User: Which surface of tryptophan synthase subunit alpha from Providencia does this 84-residue minibinder cover?

Target: MKITYRHEENQDIIELAYTILEKDNLRYALESVTRKADVEIKTYGFIFKRTIIIGQPDQIQIAGKALARRYSH

Starting binder: DNEPQEVVIPLEPGVSINVFGRVDKPIKIIAFISVTNPDVKEVTIDITKTVIIVTIEYKSTGSKYTFTIPVKDIMELVREKAAQ

The predicted pose of the binder on its target:
């Protein structure tokens, strides 16, 4: 799994690059993000998936923590 | 085996990674990035079974710095924290 944080002029981004084998575990973690942070989530691909999480810096930090904590369960 | 342990690894001023792992299930390691340095443009984490590779890129210089952290070392810290 590859995780990228980018700081842009008006928003921050978390990008996840993963495979279909990780989809179900990551789905539960992404549901936790949507409950805890005000961010936009977009997912692309089929076997090789990319999920983009977009929001303000403070919301992206909340999203990143929620994602990591839930996925590691 | 109840809660994931959080290990904080400082890499650069205002940049750390927070790695979550479990003693009984070490196959599910993930990290999030804690950045307070406004000159950081991008941080990339590549997590494999054996190594975590972190690349930090700065806005002002365009410089990139790479850190390689063995998963074994992370798991030692996770086990130590879980034993407290």
């Amino acid at each position: 799994m590859k995780i990228t944080y980018r700081h842009e002029e008006n928003q921050d981004i978390i990008e996840l690059a993963y495979t279909i084998l990780e989809k179900d575990n990551l789905r539960y973690a992404l549901e936790s993000v949507t409950r805890k942070a005000d961010v936009e989530i977009k997912t692309y691909g089929f076997i090789f998936k990319r999920t983009i999480i977009i929001g303000q810096p403070d919301q992206i930090q909340i999203a990143g923590k929620a994602l990591a904590r839930r996925y590691s369960h | 085996d109840n809660e994931p342990q959080e290990v904080v690894i400082p890499l650069e001023p205002g940049v750390s990674i927070n790695v979550f792992g479990r003693v009984d299930k070490p196959i599910k390691i993930i990290a999030f990035i804690s950045v307070t340095n406004p000159d950081v443009k991008e941080v990339t984490i590549d997590i494999t079974k054996t190594v975590i590779i972190v690349t930090i890129e700065y806005k002002s210089t365009g410089s990139k710095y790479t850190f390689t952290i063995p998963v074994k070392d992370i798991m030692e810290l996770v086990r130590e924290k879980a034993a407290q």

Advisor: It covers a strand and a neighbouring helix. Binder residues K41, V43, I45 and I47 pair backbone to backbone with the target strand, M1 to H7. Binder F20, I30 and F32 lie against the helix around target A68. All structures and binding changes here come from computational prediction, not laboratory measurement.

User: Which way does binding move with E3→D and F20→Q in the binder?

Advisor: Downward, in the prediction. The shorter D3 loses the loop's salt bridge to target R69, while Q20 still meets target A68 and R69, but with a more polar side chain. Either substitution could be responsible.

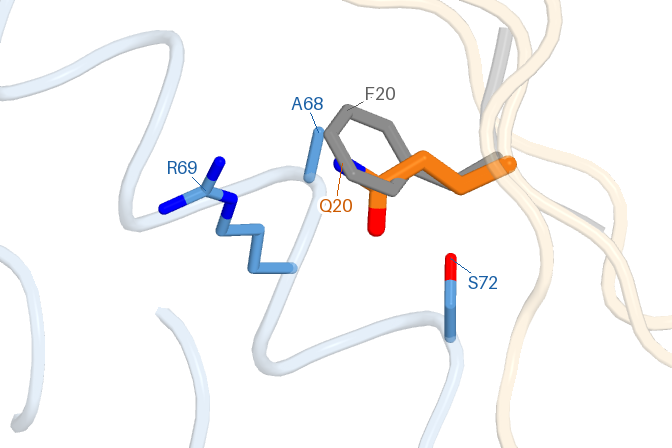
F20→Q beside target A68, R69 and S72, with the old side chain gray, the new one orange and target residues blue. Dashes in these pictures mark polar contacts in a single prediction; only those that persist from model to model count as bonds in the text.

User: How does affinity change with F20→V and K59→R?

Advisor: Predicted affinity rises sharply, making this mutant the current lead. The smaller V20 trades target A68 and R69 for packing and a backbone hydrogen bond with S72. In a binder loop, R59 bonds to the backbone of target H7, a residue K59 both bonded to and leaned on. Binder E6 gains a salt bridge to target R69. Neither substitution can take sole credit.

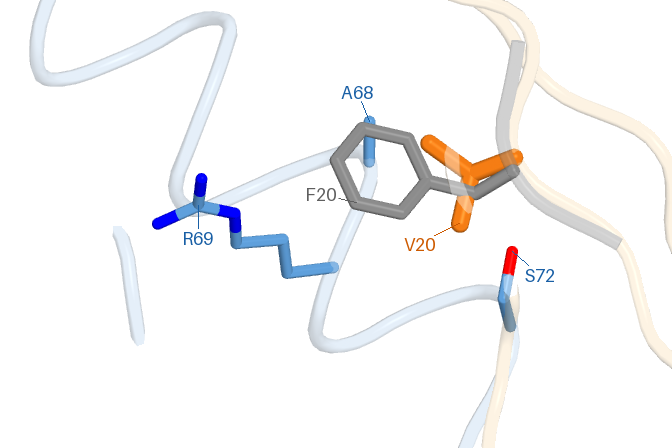
F20→V with target A68, R69 and S72.

User: Would P38→A and V43→M make the complex more or less stable?

Advisor: Much less stable, as modelled. Loop position 38 still only grazes target H7, and M43 keeps valine's backbone bond and packing with target Y5. These contacts don't explain the drop.

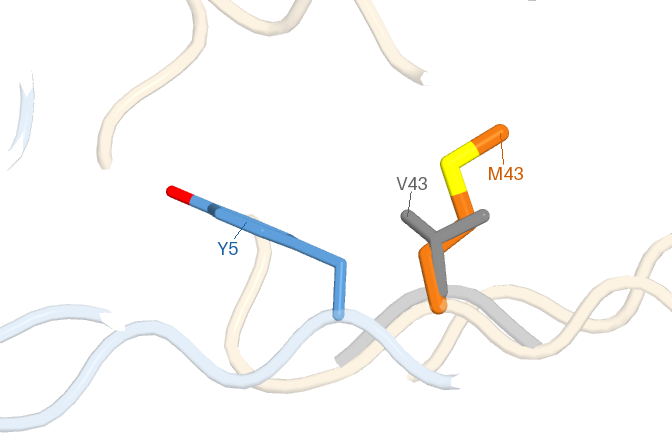
V43→M beside target Y5.

User: Where does binding go with P4→Y and D46→Y?

Advisor: Steeply downward, by prediction. Binder P4 rests on target S72 and H73, whereas Y4 lies against R69. On the pairing strand, Y46 packs against target K2, which aspartate hardly reached. Losing proline's rigidity or adding bulk may be the cost.

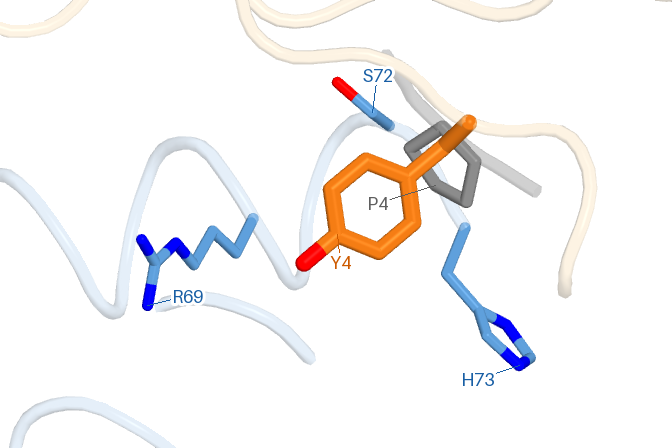
P4→Y with target R69, S72 and H73.

User: Describe the affinity change from A31→E and I47→N.

Advisor: Predicted affinity falls a long way. N47 loses the backbone bond to target M1, and binder P4 loses target S72 and H73. E31, like alanine, only brushes target I3. Both substitutions put polar groups near hydrophobic residues, which may loosen the pairing.

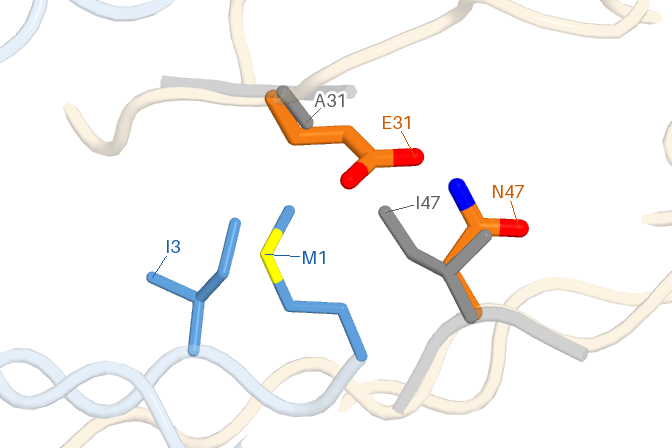
I47→N and A31→E near target M1 and I3.

User: Would I47→V alone leave the complex more or less stable?

Advisor: Less stable, the prediction says. The backbone bond to target M1 survives, so isoleucine's extra carbon may supply subtle packing.

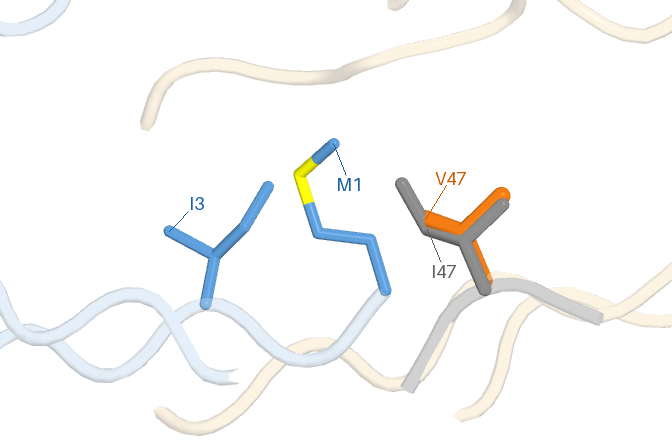
I47→V beside target M1 and I3.

User: Which direction does binding take with E3→L and V43→K?

Advisor: Far downward, as computed. In the current lead, E3 skims target H73, and V43 pairs with and rests against target Y5. The mutant cannot be placed reliably on the target, so its contacts offer no explanation.

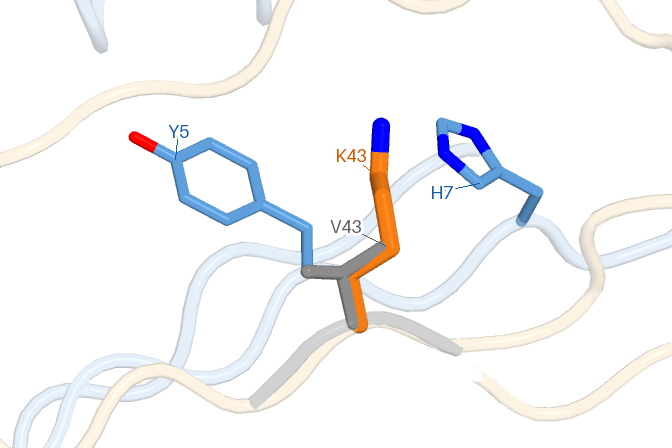
V43→K with target Y5 and H7.

User: What does I30→M do to affinity?

Advisor: Predicted affinity rises, and this becomes the current lead. From the binder's third strand, M30 touches the same target residues as isoleucine: M1, I3, A68 and Y71. Its flexible, unbranched chain may better fit this hydrophobic patch between strand and helix. Elsewhere, binder E42 gains a salt bridge to target R6, and binder I33 a backbone bond to target Q61.

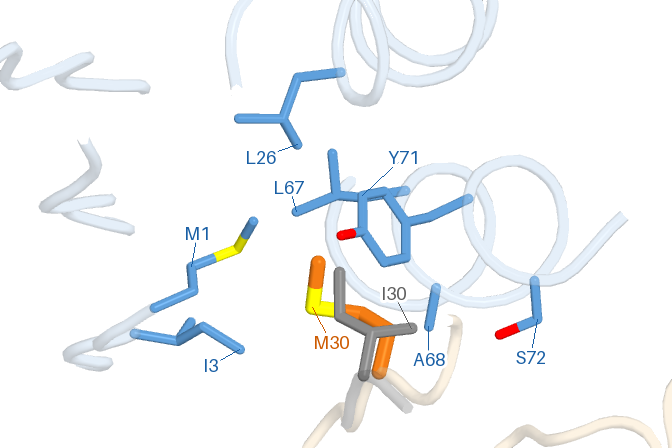
I30→M among target M1, I3, A68 and Y71.

User: With E42→V and I45→E, is the complex more or less stable?

Advisor: Far less stable in the prediction, with no dependable binding arrangement. Valine cannot form E42's salt bridge to target R6, and E45 puts a charge where the binder pairs with hydrophobic target I3. Either could disrupt the pairing.

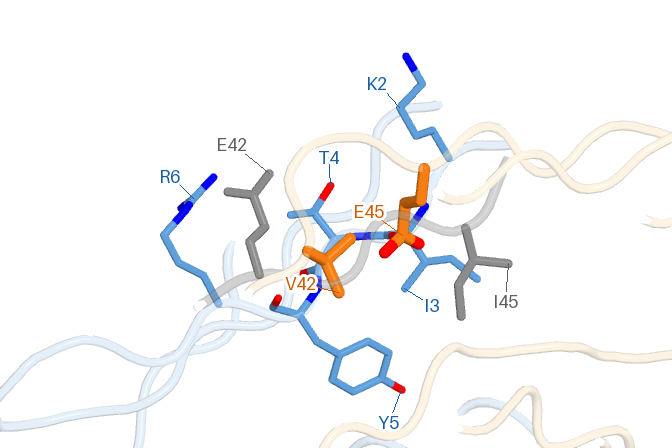
I45→E and E42→V, laid onto the earlier design's pose, beside target I3, T4 and R6.

User: Which way does I33→K move binding?

Advisor: Downward, as modelled. On the third strand, K33 keeps the contacts with target Y5 and Q61 and adds a hydrogen bond to H7. That bond may not repay the cost of partly burying a charge.

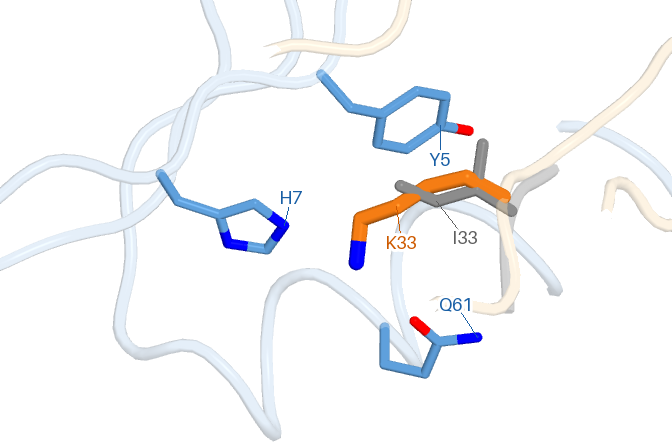
I33→K with target Y5, H7 and Q61.

User: How does affinity respond to I27→E and F32→Y?

Advisor: Predicted affinity rises, so both join the current lead. Loop position 27 still only grazes target Y71, and Y32 covers target G64, K65 and A68 as phenylalanine did. Binder K28 gains packing with target S72, and binder V35 with target Y5, though E42's salt bridge goes. Added polarity may suit partly exposed positions, but the two effects cannot be separated.

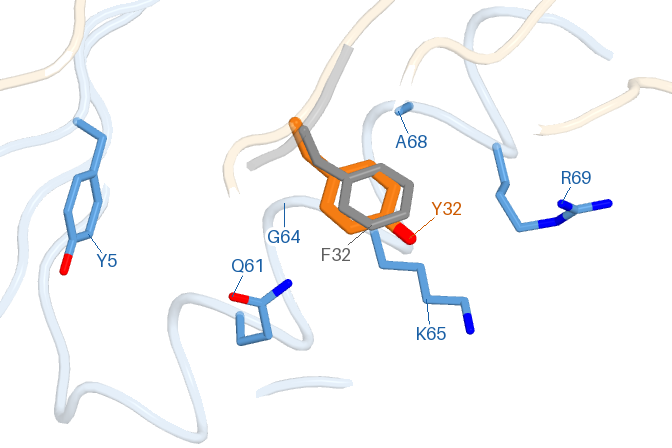
F32→Y against target G64, K65 and A68.

User: Would I47→V make this newer complex more or less stable?

Advisor: Less stable again, by prediction. The backbone bond to target M1 persists, and binder R22 gains a hydrogen bond to target H73. The repeated loss suggests that the isoleucine side chain itself matters.

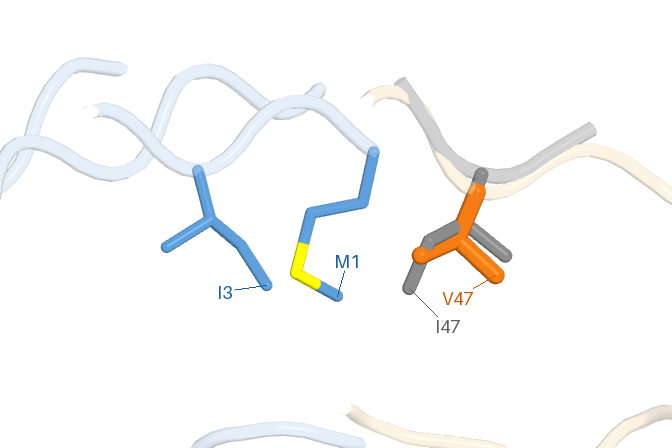
I47→V near target M1 and I3.

User: Where does binding move with V20→F?

Advisor: Nowhere much; predicted binding stays flat. F20 keeps target A68 and R69 and exchanges S72 for K65, while binder E6 loses its salt bridge. This hints that K59→R mattered in the earlier gain, although the surrounding sequence now differs.

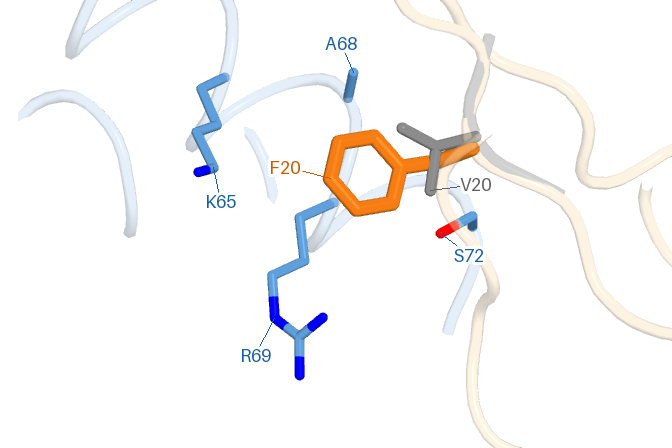
V20→F with target K65, A68, R69 and S72.

User: Describe the affinity change with K28→R and V43→R.

Advisor: Predicted affinity holds steady. From its loop, R28 keeps the backbone bond to target S72 and reaches N25 and Y71, while R43 preserves the pairing with target Y5. A long, charged residue can therefore be accommodated at 43, though opposing effects may cancel.

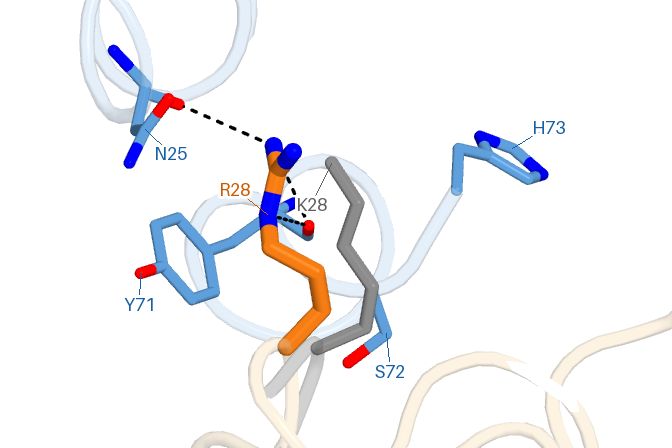
K28→R with target N25, Y71 and S72.

User: Is the complex more or less stable with V20→Y and I45→V?

Advisor: About equally stable, as computed. Y20 stays on target A68 and R69 but loses S72, and V45 still pairs with target I3. Binder I33 and I47 now also touch I3, perhaps compensating for the smaller side chain.

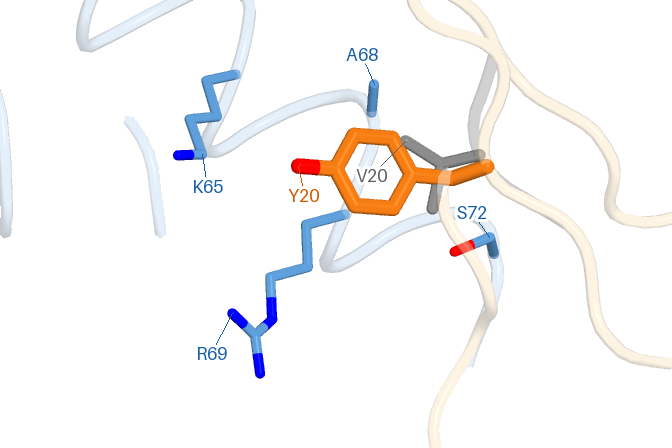
V20→Y beside target A68, R69 and S72.

User: Which direction does binding go with V20→L?

Advisor: It stays about level in the prediction. L20 stops packing against target S72 but keeps the backbone bond to it and still covers A68 and R69, which apparently accept hydrophobic partners of several sizes.

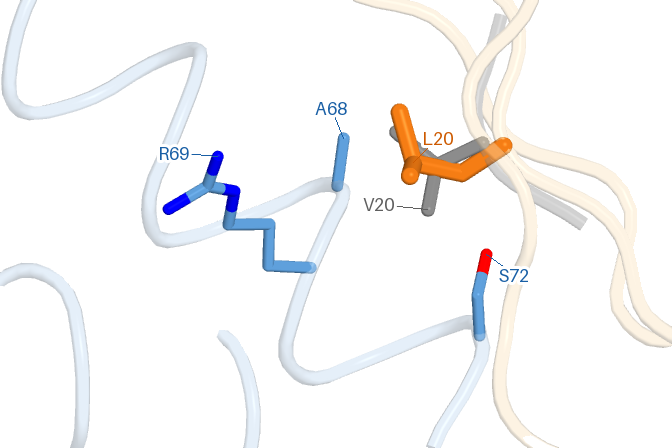
V20→L with target A68, R69 and S72.

User: Which design ranks highest overall?

Advisor: The one carrying F20→V, I27→E, I30→M, F32→Y and K59→R. It is predicted to bind far better than the start, with a confidently modelled interface.

Its sequence: DNEPQEVVIPLEPGVSINVVGRVDKPEKIMAYISVTNPDVKEVTIDITKTVIIVTIEYRSTGSKYTFTIPVKDIMELVREKAAQ

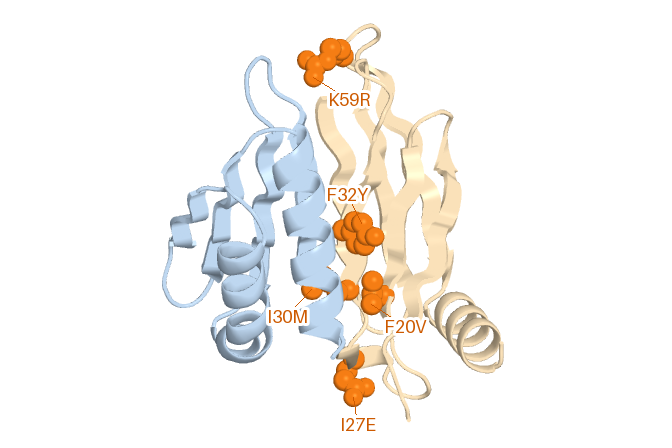
The whole final complex, target pale blue and binder pale orange, with side chains that differ from the start as orange spheres.

User: What does this target want from a binder?

Advisor: The predictions favor a strand whose positions 41, 43, 45 and 47 pair with target H7, Y5, I3 and M1, with isoleucine over valine at 47. They favor methionine at binder 30, between strand and helix, and isoleucine over lysine at 33, against target Y5. The best design also has an aromatic ring at 32 on the helix, proline at 4 beside target S72 and H73, and arginine at 59 by target H7, though none is tested alone. Binder position 20 accepts valine, leucine or an aromatic ring.

The predictions caution against polar or charged residues at binder 31, 45 and 47, near target M1 and I3, although that evidence comes from paired substitutions. Replacing V43 gives mixed results, so valine is the safer choice.